# Refining a minibinder against xylose isomerase

An arginine projects from a loop of bacterial xylose isomerase, offering a binder both positive charge and hydrogen-bond donors. The site around it mixes lysines, acidic side chains and nonpolar surface. Its partner here is a helical minibinder of 90 residues.

Target sequence: MKNKITIFTKPWVLPAEKLAELTADLGADGVELAVRKGYAVNPDNISTELPRAAEIFRRAGLVIGSIAGDTDEKIIAACGESGIPIIRICVGINMSEGYLASEKKIRSGFDKLLPALEKHHVAIGVQNHYGFMIGSAVGLLHLIEQYNSRQICAVLDPAHCAIAGEPETMALDIIWNQLGMVNFKSASRMRINGPDEEEAKWKVLWTTAQHSGYSWRSMLGALARRSYPGVFCLPAEYSHPEGNGQLMGDAVIPLLKKDITYLKKLMKENPAPEKKQNTEWQSTGDK

Starting binder sequence: SRELREEIREQLENIYDTSMGNFEDKVDDLESLIDQVEFARKKARDAGDEPLARELKDIEKELEQAEREMELNIELAKKRIERLIERLEE

Backbone model:
């Protein structure tokens, strides 16, 4: 496969020039840019700083494949100007109102944004995430199946699918028609208190692919058989080995290099299906 | 300890200021901060710094309550985080 590899920049509060150097040194093709208060590109400066960052990455032979940020029209317009196709979000479920009511509010917000998304050729990518969010590919489909994927698409995270008990190849099948982007990260969820405690306490451990709750090999093979055209985004999330939160900055680099190397190995082992000139659909994954 | 309180306060301000478009960052950053405070509390206890260990235990309880409130109603969690930020400014 020849898909571009991106990294999520949350671990590093760096200017665009330094992020581009880091990205190249890691062996990635680009970034998902964190756009939030305290980062070099943020909601207040996005109209000037996002196009500038995009030019810096372009000169370095790199892409900004997505941002993680807000979805108001100023942000959408800046992405369009900068040639960035996806704004990735997770959406919160407010259980004081209920799951279905939360979905209606979320869709009402999307509906208001559709003209801006169309005008600027930007999609909102909704990611699945454990907890009081949309936890699965089934949940993503239920939320967004009514939308054109050029406007509202799915960001499939197989690590969160595994936490939800959804096998990665089944999740891909469920959400394929809405799919805009795929994450590669690794997590496991474990009960951390004794079996005699009435209320279970859970912790999620963020790891390299070696300890993943799903098979990167299986997922990559399924994506290859479907000729998935998008980026592979590594969110760069790793638990501190002593339980001191998540790793940030330089401590992320060795683990992320290991995962990028592994992903590139899998990409070499899974060539894209050869296109055939006939009236019947065929998958090279049938070999 | 003053450095640690500043670090906790700065992370809380970032969580408070994170928009709903970055909601996973709010959740993940709060979980990370809880883990960091628990780690620091255990280190303070091992070093015999009981006043610091007690302070960190109280902060840890407040953060865990904010996490539970985030599950029910984000506005309740925001109010708790705001009050905790104000406490840590002293």
């Amino acid at each position: 496969m020849k898909n571009k590899i991106t990294i999520f920049t949350k671990p590093w509060v760096l200017p665009a020039e330094k992020l581009a150097e880091l990205t190249a040194d890691l062996g990635a093709d680009g970034v998902e840019l964190a756009v939030r208060k305290g980062y070099a590109v943020n909601p207040d400066n996005i109209s000037t700083e996002l196009p500038r960052a995009a030019e810096i990455f372009r000169r370095a032979g790199l892409v900004i494949g997505s941002i993680a940020g807000d979805t108001d029209e100023k942000i959408i317009a800046a992405c369009g100007e900068s040639g960035i196709p996806i704004i990735r979000i997770c959406v919160g479920i407010n259980m004081s109102e209920g799951y279905l009511a939360s979905e209606k509010k979320i869709r009402s917000g999307f509906d208001k944004l559709l003209p801006a998304l169309e005008k600027h050729h930007v999609a909102i990518g909704v990611q699945n995430h454990y907890g009081f969010m949309i936890g699965s590919a089934v949940g993503l489909l239920h939320l967004i199946e009514q939308y054109n994927s050029r406007q509202i698409c799915a960001v499939l995270d197989p690590a969160h699918c595994a936490i939800a008990g959804e096998p990665e190849t089944m999740a891909l099948d469920i959400i394929w028609n809405q799919l805009g982007m795929v994450n590669f990260k690794s997590a496991s969820r474990m009960r951390i208190n004794g079996p005699d405690e009435e209320e279970a306490k859970w912790k999620v451990l963020w790891t390299t692919a070696q300890h993943s709750g799903y098979s990167w090999r299986s997922m990559l093979g399924a994506l290859a058989r479907r000729s998935y055209p998008g980026v592979f985004c590594l969110p760069a999330e790793y638990s501190h080995p002593e339980g001191n939160g998540q790793l940030m900055g330089d401590a992320v680099i060795p683990l992320l290099k290991k995962d990028i190397t592994y992903l590139k190995k899998l990409m070499k082992e899974n060539p894209a299906p050869e296109k055939k000139q006939n009236t019947e659909w065929q998958s090279t994954g049938d070999k | 300890s003053r450095e640690l309180r500043e670090e906790i306060r700065e992370q809380l301000e970032n969580i408070y200021d994170t928009s709903m478009g970055n909601f996973e960052d709010k959740v993940d950053d709060l979980e990370s901060l809880i883990d960091q405070v628990e780690f620091a509390r255990k280190k303070a206890r091992d070093a015999g710094d009981e006043p610091l260990a007690r302070e960190l235990k109280d902060i840890e309880k407040e953060l865990e309550q904010a996490e539970r409130e985030m599950e029910l109603n984000i506005e309740l969690a925001k109010k708790r985080i705001e009050r905790l930020i104000e406490r840590l400014e002293e």

All structures and binding effects described here are computed predictions, not experimental findings.

The starting binder meets the target mainly through helix 2 and the loop before it, with its Asp25 and Asp29 forming salt bridges to that arginine, target Arg36, and to target Lys10. Each design applies swaps to the best binder so far, called the incumbent.

## 1. Positions 22, 28, 57 and 76

For Asn22→Gln, Asp28→Lys, Lys57→Arg and Leu76→Ile, the model predicts severely impaired binding. In the incumbent, Asn22 hydrogen-bonds to the backbone of target Gly69 and Asp28 to target His129, while positions 57 and 76 make no lasting contact. The variant cannot be placed reliably. A lysine near target Lys10 may be repelled, but that swap is not tested alone.

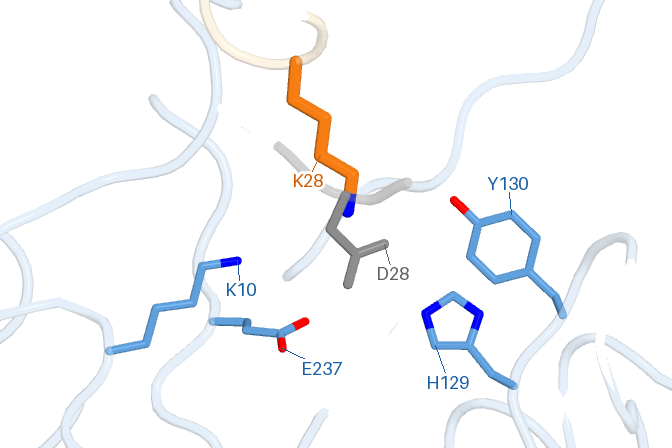
Asp28→Lys overlaid on the incumbent's pose, with the old side chain gray, the new one orange, and target Lys10, His129, Tyr130 and Glu237 blue. Here and below, any dashes link polar atoms that lie close in one sampled model; some don't hold up in repeat predictions, and the text doesn't count them.

## 2. Positions 21 and 22

The Gly21→His, Asn22→Gln variant is expected to lose much of its affinity. The incumbent's loop glycine lies lightly against target Gly69, Asp70, Arg88 and Ile89. With both loop residues enlarged, no dependable pose emerges. Crowding in this particular sequence background is possible, though there are no new contacts to confirm it.

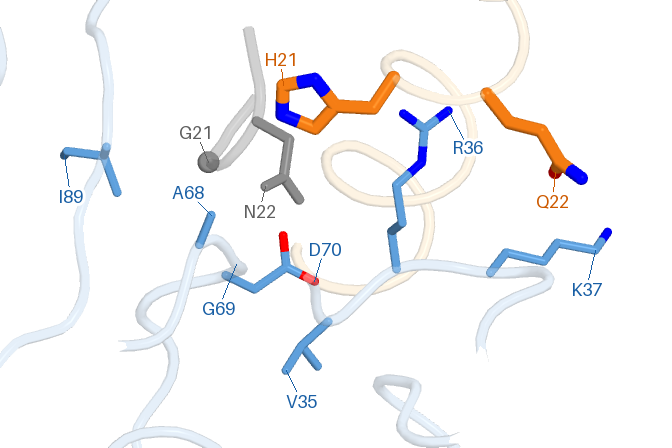
Gly21→His and Asn22→Gln overlaid on the incumbent's pose, near target Ala68, Gly69, Asp70 and Ile89.

## 3. Positions 35 and 64

Together, Asp35→Ser and Glu64→Tyr make predicted binding far weaker. Binder Asp35, on helix 2, forms a salt bridge with target Lys203, and Glu64, on helix 3, grazes target Lys201. Both swaps remove a negative charge near a lysine, which may explain why the variant finds no convincing placement.

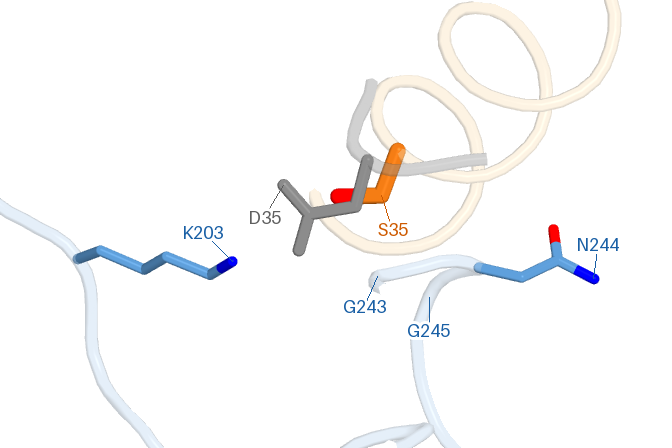
Asp35→Ser with target Lys203, Gly243, Asn244 and Gly245.

## 4. Positions 20, 21, 22 and 24

According to the prediction, Met20→Glu, Gly21→Gln, Asn22→Gly and Glu24→Asp leave the binder about as good at holding the target. Binder Asp24 keeps the salt bridge to target Arg88 and the packing on Cys90, and also meets His129. Position 22 gives up its hydrogen bond to target Gly69, and the altered loop residues at most brush target Asp70. Small gains and losses may cancel, and the incumbent stays.

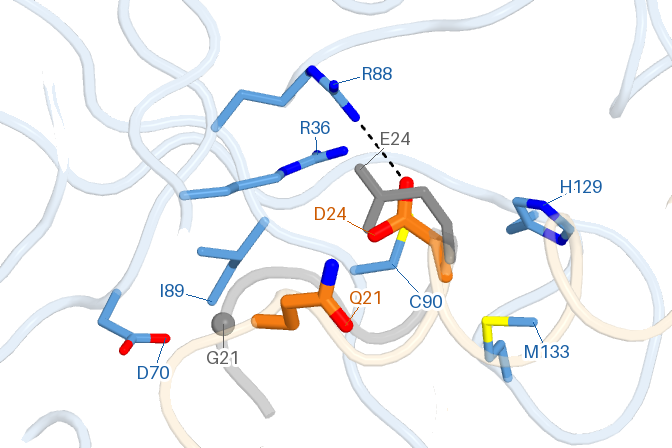
Glu24→Asp and Gly21→Gln with target Asp70, Arg88, Cys90 and His129.

## 5. Positions 19 and 27

For Ser19→Asp and Val27→Glu, the model reports impaired binding. Ser19 in the binder's loop hydrogen-bonds to target Asp70, whereas aspartate puts a like charge beside it. On helix 2, Glu27 still rests against target Met133, but brings a charge to a nonpolar contact. Either mismatch could account for the decline.

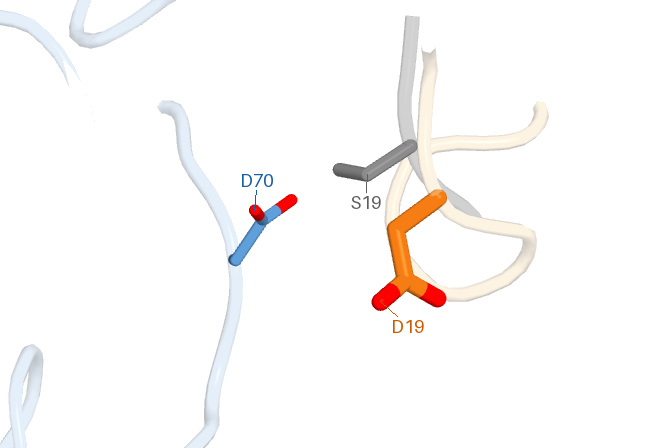
Ser19→Asp beside target Asp70.

## 6. Positions 14 and 15

The Asn14→Ser, Ile15→Ala variant is predicted to lose affinity sharply. The original helix 1 residues hardly engage the target. Ser14 gains a backbone hydrogen bond with target Arg36, but binder Thr18 loses its bond to that arginine, and binder Asp17 loses both packing and charge pairing with target Lys37. The swaps may disturb how the end of the helix sits.

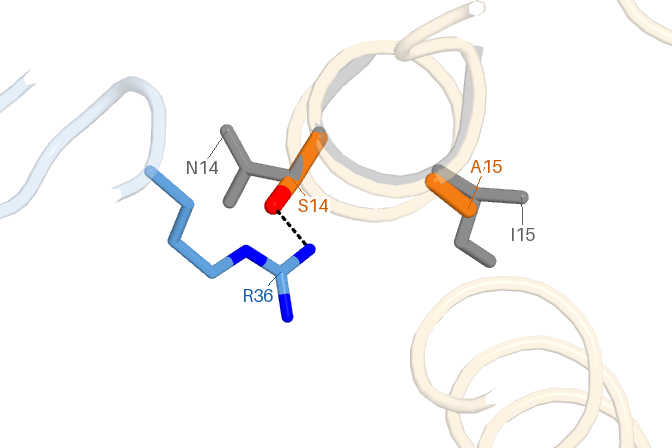
Asn14→Ser and Ile15→Ala beside target Arg36.

## 7. Positions 17, 24, 39 and 72

Asp17→Gln, Glu24→Tyr, Phe39→Ser and Leu72→Glu make computed binding much weaker. Positions 17 and 24 lose their salt bridges to target Lys37 and Arg88, and the tyrosine lies against target Val91 and Gly92. Binder Phe23, perhaps displaced by it, leaves target Gly92 and Met133. Ser39 lacks the former ring's packing on target Glu242 and Asn244. A new backbone hydrogen bond between Glu72 and target Ser96 apparently cannot compensate.

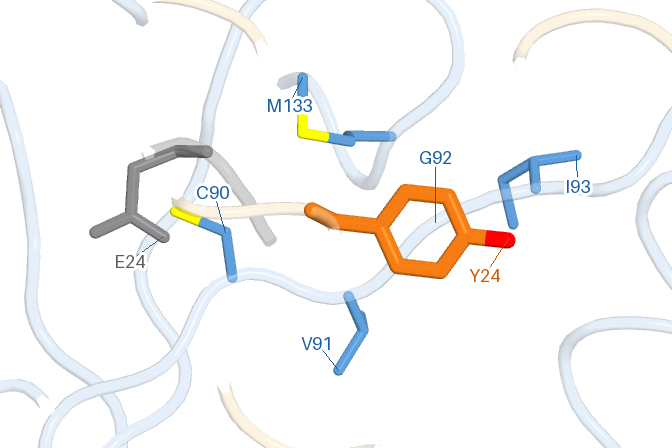
Glu24→Tyr with target Cys90, Val91, Gly92 and Met133, the old binder overlaid on the new pose.

## 8. Positions 14 and 36

In the prediction, Asn14→Glu and Gln36→Val make the binder far worse at holding the target. The incumbent's Asn14 skims target Arg36, and its Gln36 packs against target Asn244. The variant's placement is uncertain. Valine is short, branched and a modest helix former, so it may suit helix 2 poorly, but the swaps cannot be separated.

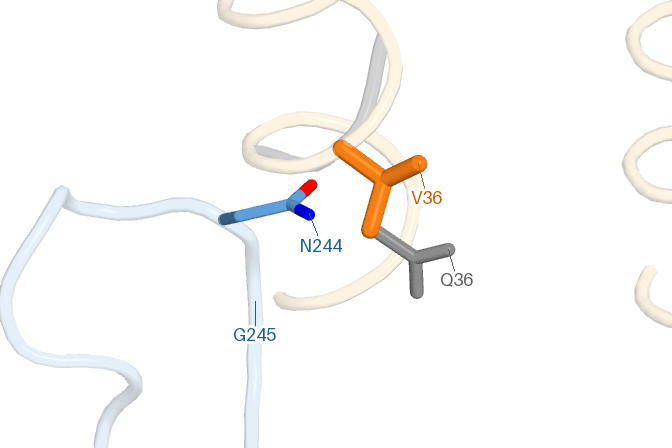
Gln36→Val overlaid on the incumbent's pose, near target Asn244 and Gly245.

## 9. Positions 25 and 35

The modelled result of Asp25→Ala and Asp35→Thr is greatly impaired binding. Ala25 still touches target Arg36 but cannot form salt bridges with it or Lys10, and Thr35 lets go of target Lys203. The binder shifts, bringing its Glu24 and Asp28 to target Arg36 while losing contacts with target Asp70 and Met133. This suggests that acids must be well placed as well as present.

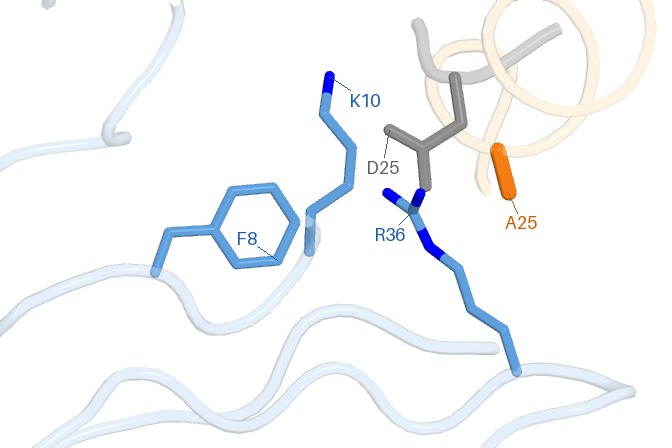
Asp25→Ala with target Phe8, Lys10 and Arg36.

## 10. Positions 10, 14, 28 and 50

The variant with Glu10→Ala, Asn14→Met, Asp28→Tyr and Glu50→Leu is expected to suffer a large loss of affinity. Of the binder residues replaced, only Asp28 makes a firm contact, its hydrogen bond to target His129. No reliable complex results. Tyrosine may be too bulky there, although the other swaps could contribute.

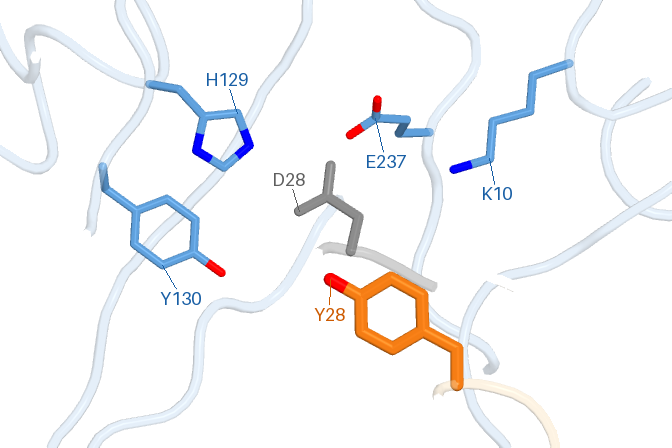
Asp28→Tyr overlaid on the incumbent's pose, near target Lys10, His129, Tyr130 and Glu237.

## 11. Positions 36 and 64

Gln36→Leu and Glu64→Lys make modelled binding far weaker. The pose is unresolved, so any explanation rests on the old contacts. Leucine, like valine earlier, removes a polar amide beside target Asn244, while the new lysine may be repelled by target Lys201.

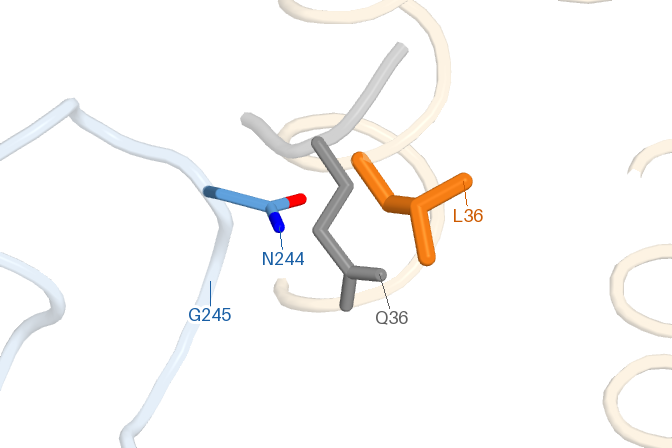
Gln36→Leu with target Asn244 and Gly245.

## 12. Positions 21 and 39

According to the model, Gly21→Ala and Phe39→Trp leave the binder much less able to hold the target. The tryptophan keeps the packing on target Glu242 and Asn244, reaches Gly243 and hydrogen-bonds to Glu242, while Ala21 only brushes target Asp70. However, binder Asp17 and Thr18 lose their contacts with target Lys37 and Arg36. A local gain can evidently accompany a poorer interface overall.

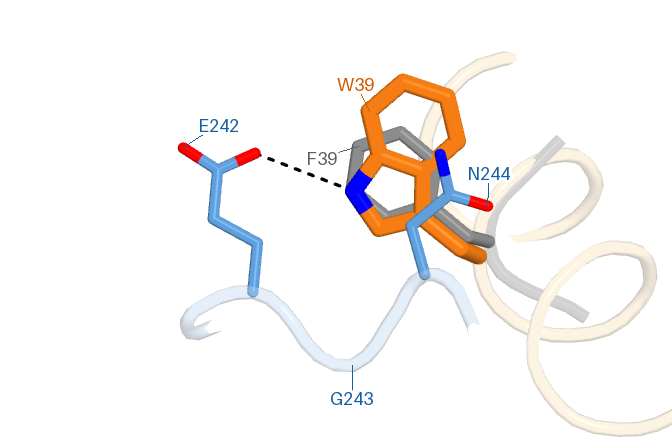
Phe39→Trp with target Glu242, Gly243 and Asn244.

## 13. Positions 22 and 36

For Asn22→Asp and Gln36→Ala, the model returns heavily impaired binding. Position 22 leaves the backbone of target Gly69 for Arg36. That arginine gains binder Glu24 as a partner but loses Thr18 and Asp29. Ala36 scarcely reaches target Asn244. Both the rearranged charges and the lost packing may matter, and the starting binder remains the incumbent.

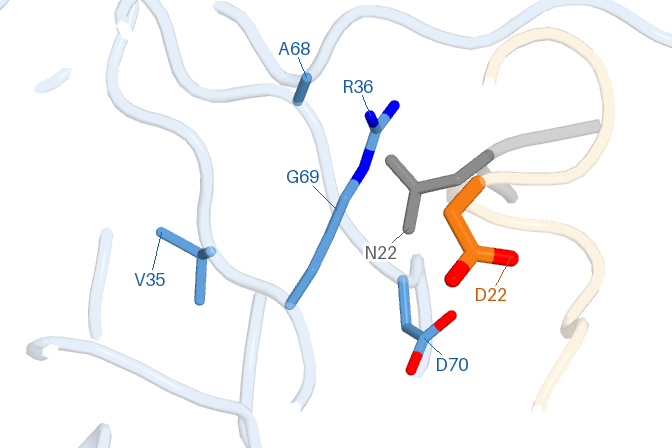
Asn22→Asp with target Arg36, Ala68, Gly69 and Asp70.

## 14. Positions 24 and 28

The Glu24→Gly, Asp28→Glu variant is predicted to gain affinity. Longer by one methylene, Glu28 keeps the hydrogen bond to target His129, packs against His129 and Trp206, and forms salt bridges with target Lys10 and Lys185, though it stays near the like charge of target Glu237.

Gly24 surrenders the salt bridge to target Arg88, which binder Asp25 takes over. The bridge from binder Asp17 to target Lys37 and the bond from Thr18 to target Arg36 also lapse, so neither appears indispensable. Added reach at 28, added room at 24, or both may explain the gain. Both swaps enter the new incumbent.

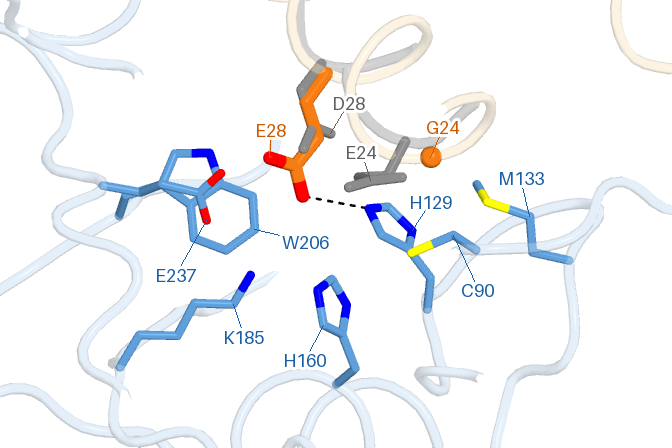
Asp28→Glu and Glu24→Gly with target Cys90, His129, Lys185, Trp206 and Glu237.

## 15. Positions 20, 21, 22 and 55

Met20→Pro, Gly21→His, Asn22→Gln and Glu55→Tyr make predicted binding stronger. Positions 21 and 22 previously only skimmed the target. Now His21 hydrogen-bonds to target Asp70 and packs against Thr71 and Ile89, while Gln22 lies on target Ala68 and Gly69 and bonds to the backbone of Gly69 and Arg88. The backbones of binder His21 and Phe23 pair with that of target Cys90. Pro20 makes only slight contact, and Tyr55 none that lasts.

Elsewhere, binder Asp17 regains its bridge to target Lys37, while Asp25 and Glu28 lose theirs to target Arg88 and Lys185. The same swaps at 21 and 22 fare badly in design 2, so context matters: perhaps Gly24 makes room, or Pro20 shapes the loop. All four swaps are carried forward.

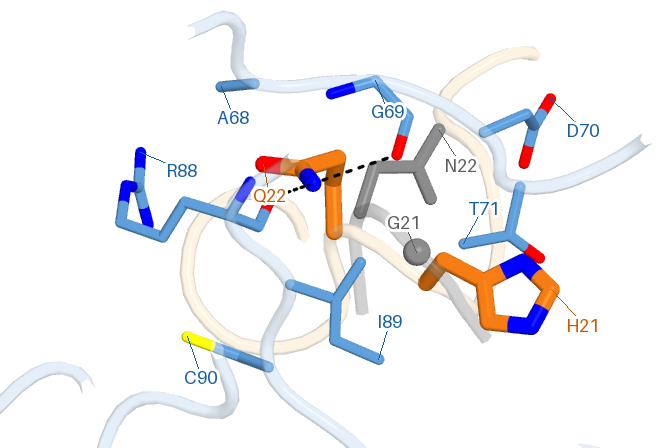
Gly21→His and Asn22→Gln with target Gly69, Asp70, Thr71, Arg88, Ile89 and Cys90.

## 16. Positions 20, 22, 24 and 71

By the prediction, Pro20→Ile, Gln22→Trp, Gly24→Phe and Glu71→Lys make the binder far worse at holding the target. No trustworthy pose remains. Large rings may crowd the places where Gln22 meets target Gly69 and Arg88 and where Gly24 faces target Cys90, His129 and Met133. Losing the proline, or reversing the charge beside target Phe132, could also contribute. The incumbent stays.

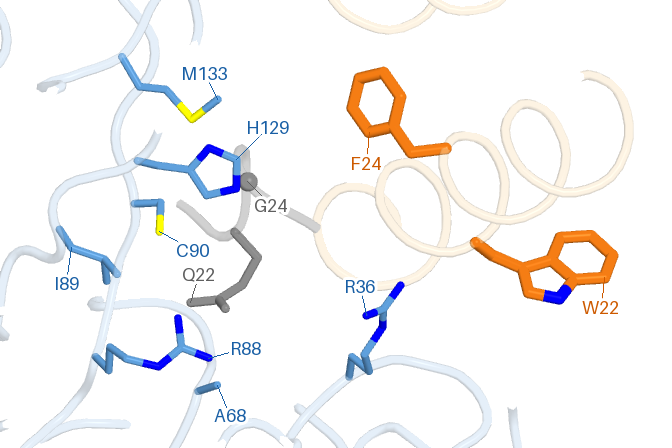
Gln22→Trp and Gly24→Phe overlaid on the incumbent's pose, near target Arg88, Cys90, His129 and Met133.

## What the target asks of a binder

The best binder is design 15, predicted to bind far better than the start and with a confidently modelled interface. It carries Met20→Pro, Gly21→His, Asn22→Gln, Glu24→Gly, Asp28→Glu and Glu55→Tyr.

Final binder sequence: SRELREEIREQLENIYDTSPHQFGDKVEDLESLIDQVEFARKKARDAGDEPLARYLKDIEKELEQAEREMELNIELAKKRIERLIERLEE

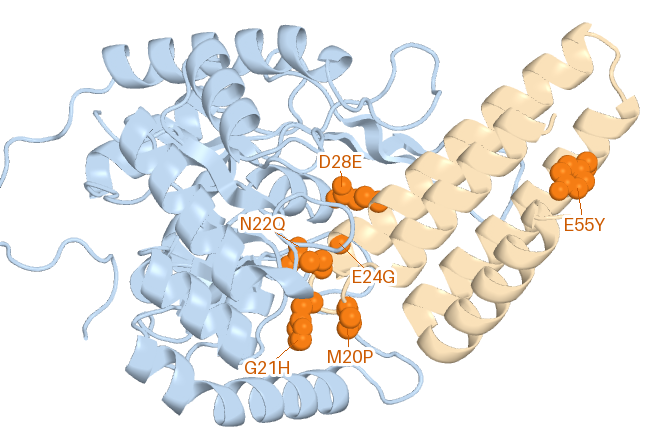
The final complex, with the target pale blue, the binder pale orange and side chains that differ from the start shown as orange spheres.

The predictions favor acids facing the target's basic residues: binder Asp25 and Asp29 at Lys10 and Arg36, Asp17 at Lys37, Asp35 and Glu38 at Lys203, and Glu64 at Lys201. At binder position 28 they favor glutamate, which reaches target His129 and Trp206, together with glycine at 24. In that setting, and alongside Pro20, the loop does best with polar Ser19, His21 and Gln22, which bond to target Asp70 and nearby backbone.

Nonpolar packing comes from binder Phe23 and Val27 on target Met133, and from Phe39 on target Glu242 and Asn244. Binder Glu31, Ser32, Gln36 and Glu71 complete the interface at target Tyr130, Gln246, Asn244 and Phe132, respectively.

Because every design combines swaps, the warnings about single positions are inferences. The predictions disfavor removing the binder's acids at 25 and 35, adding acids at 19 and 27, placing large aromatic rings at 22, 24 or 28, introducing lysine at 28 or 64, and replacing Gln36 with a nonpolar side chain.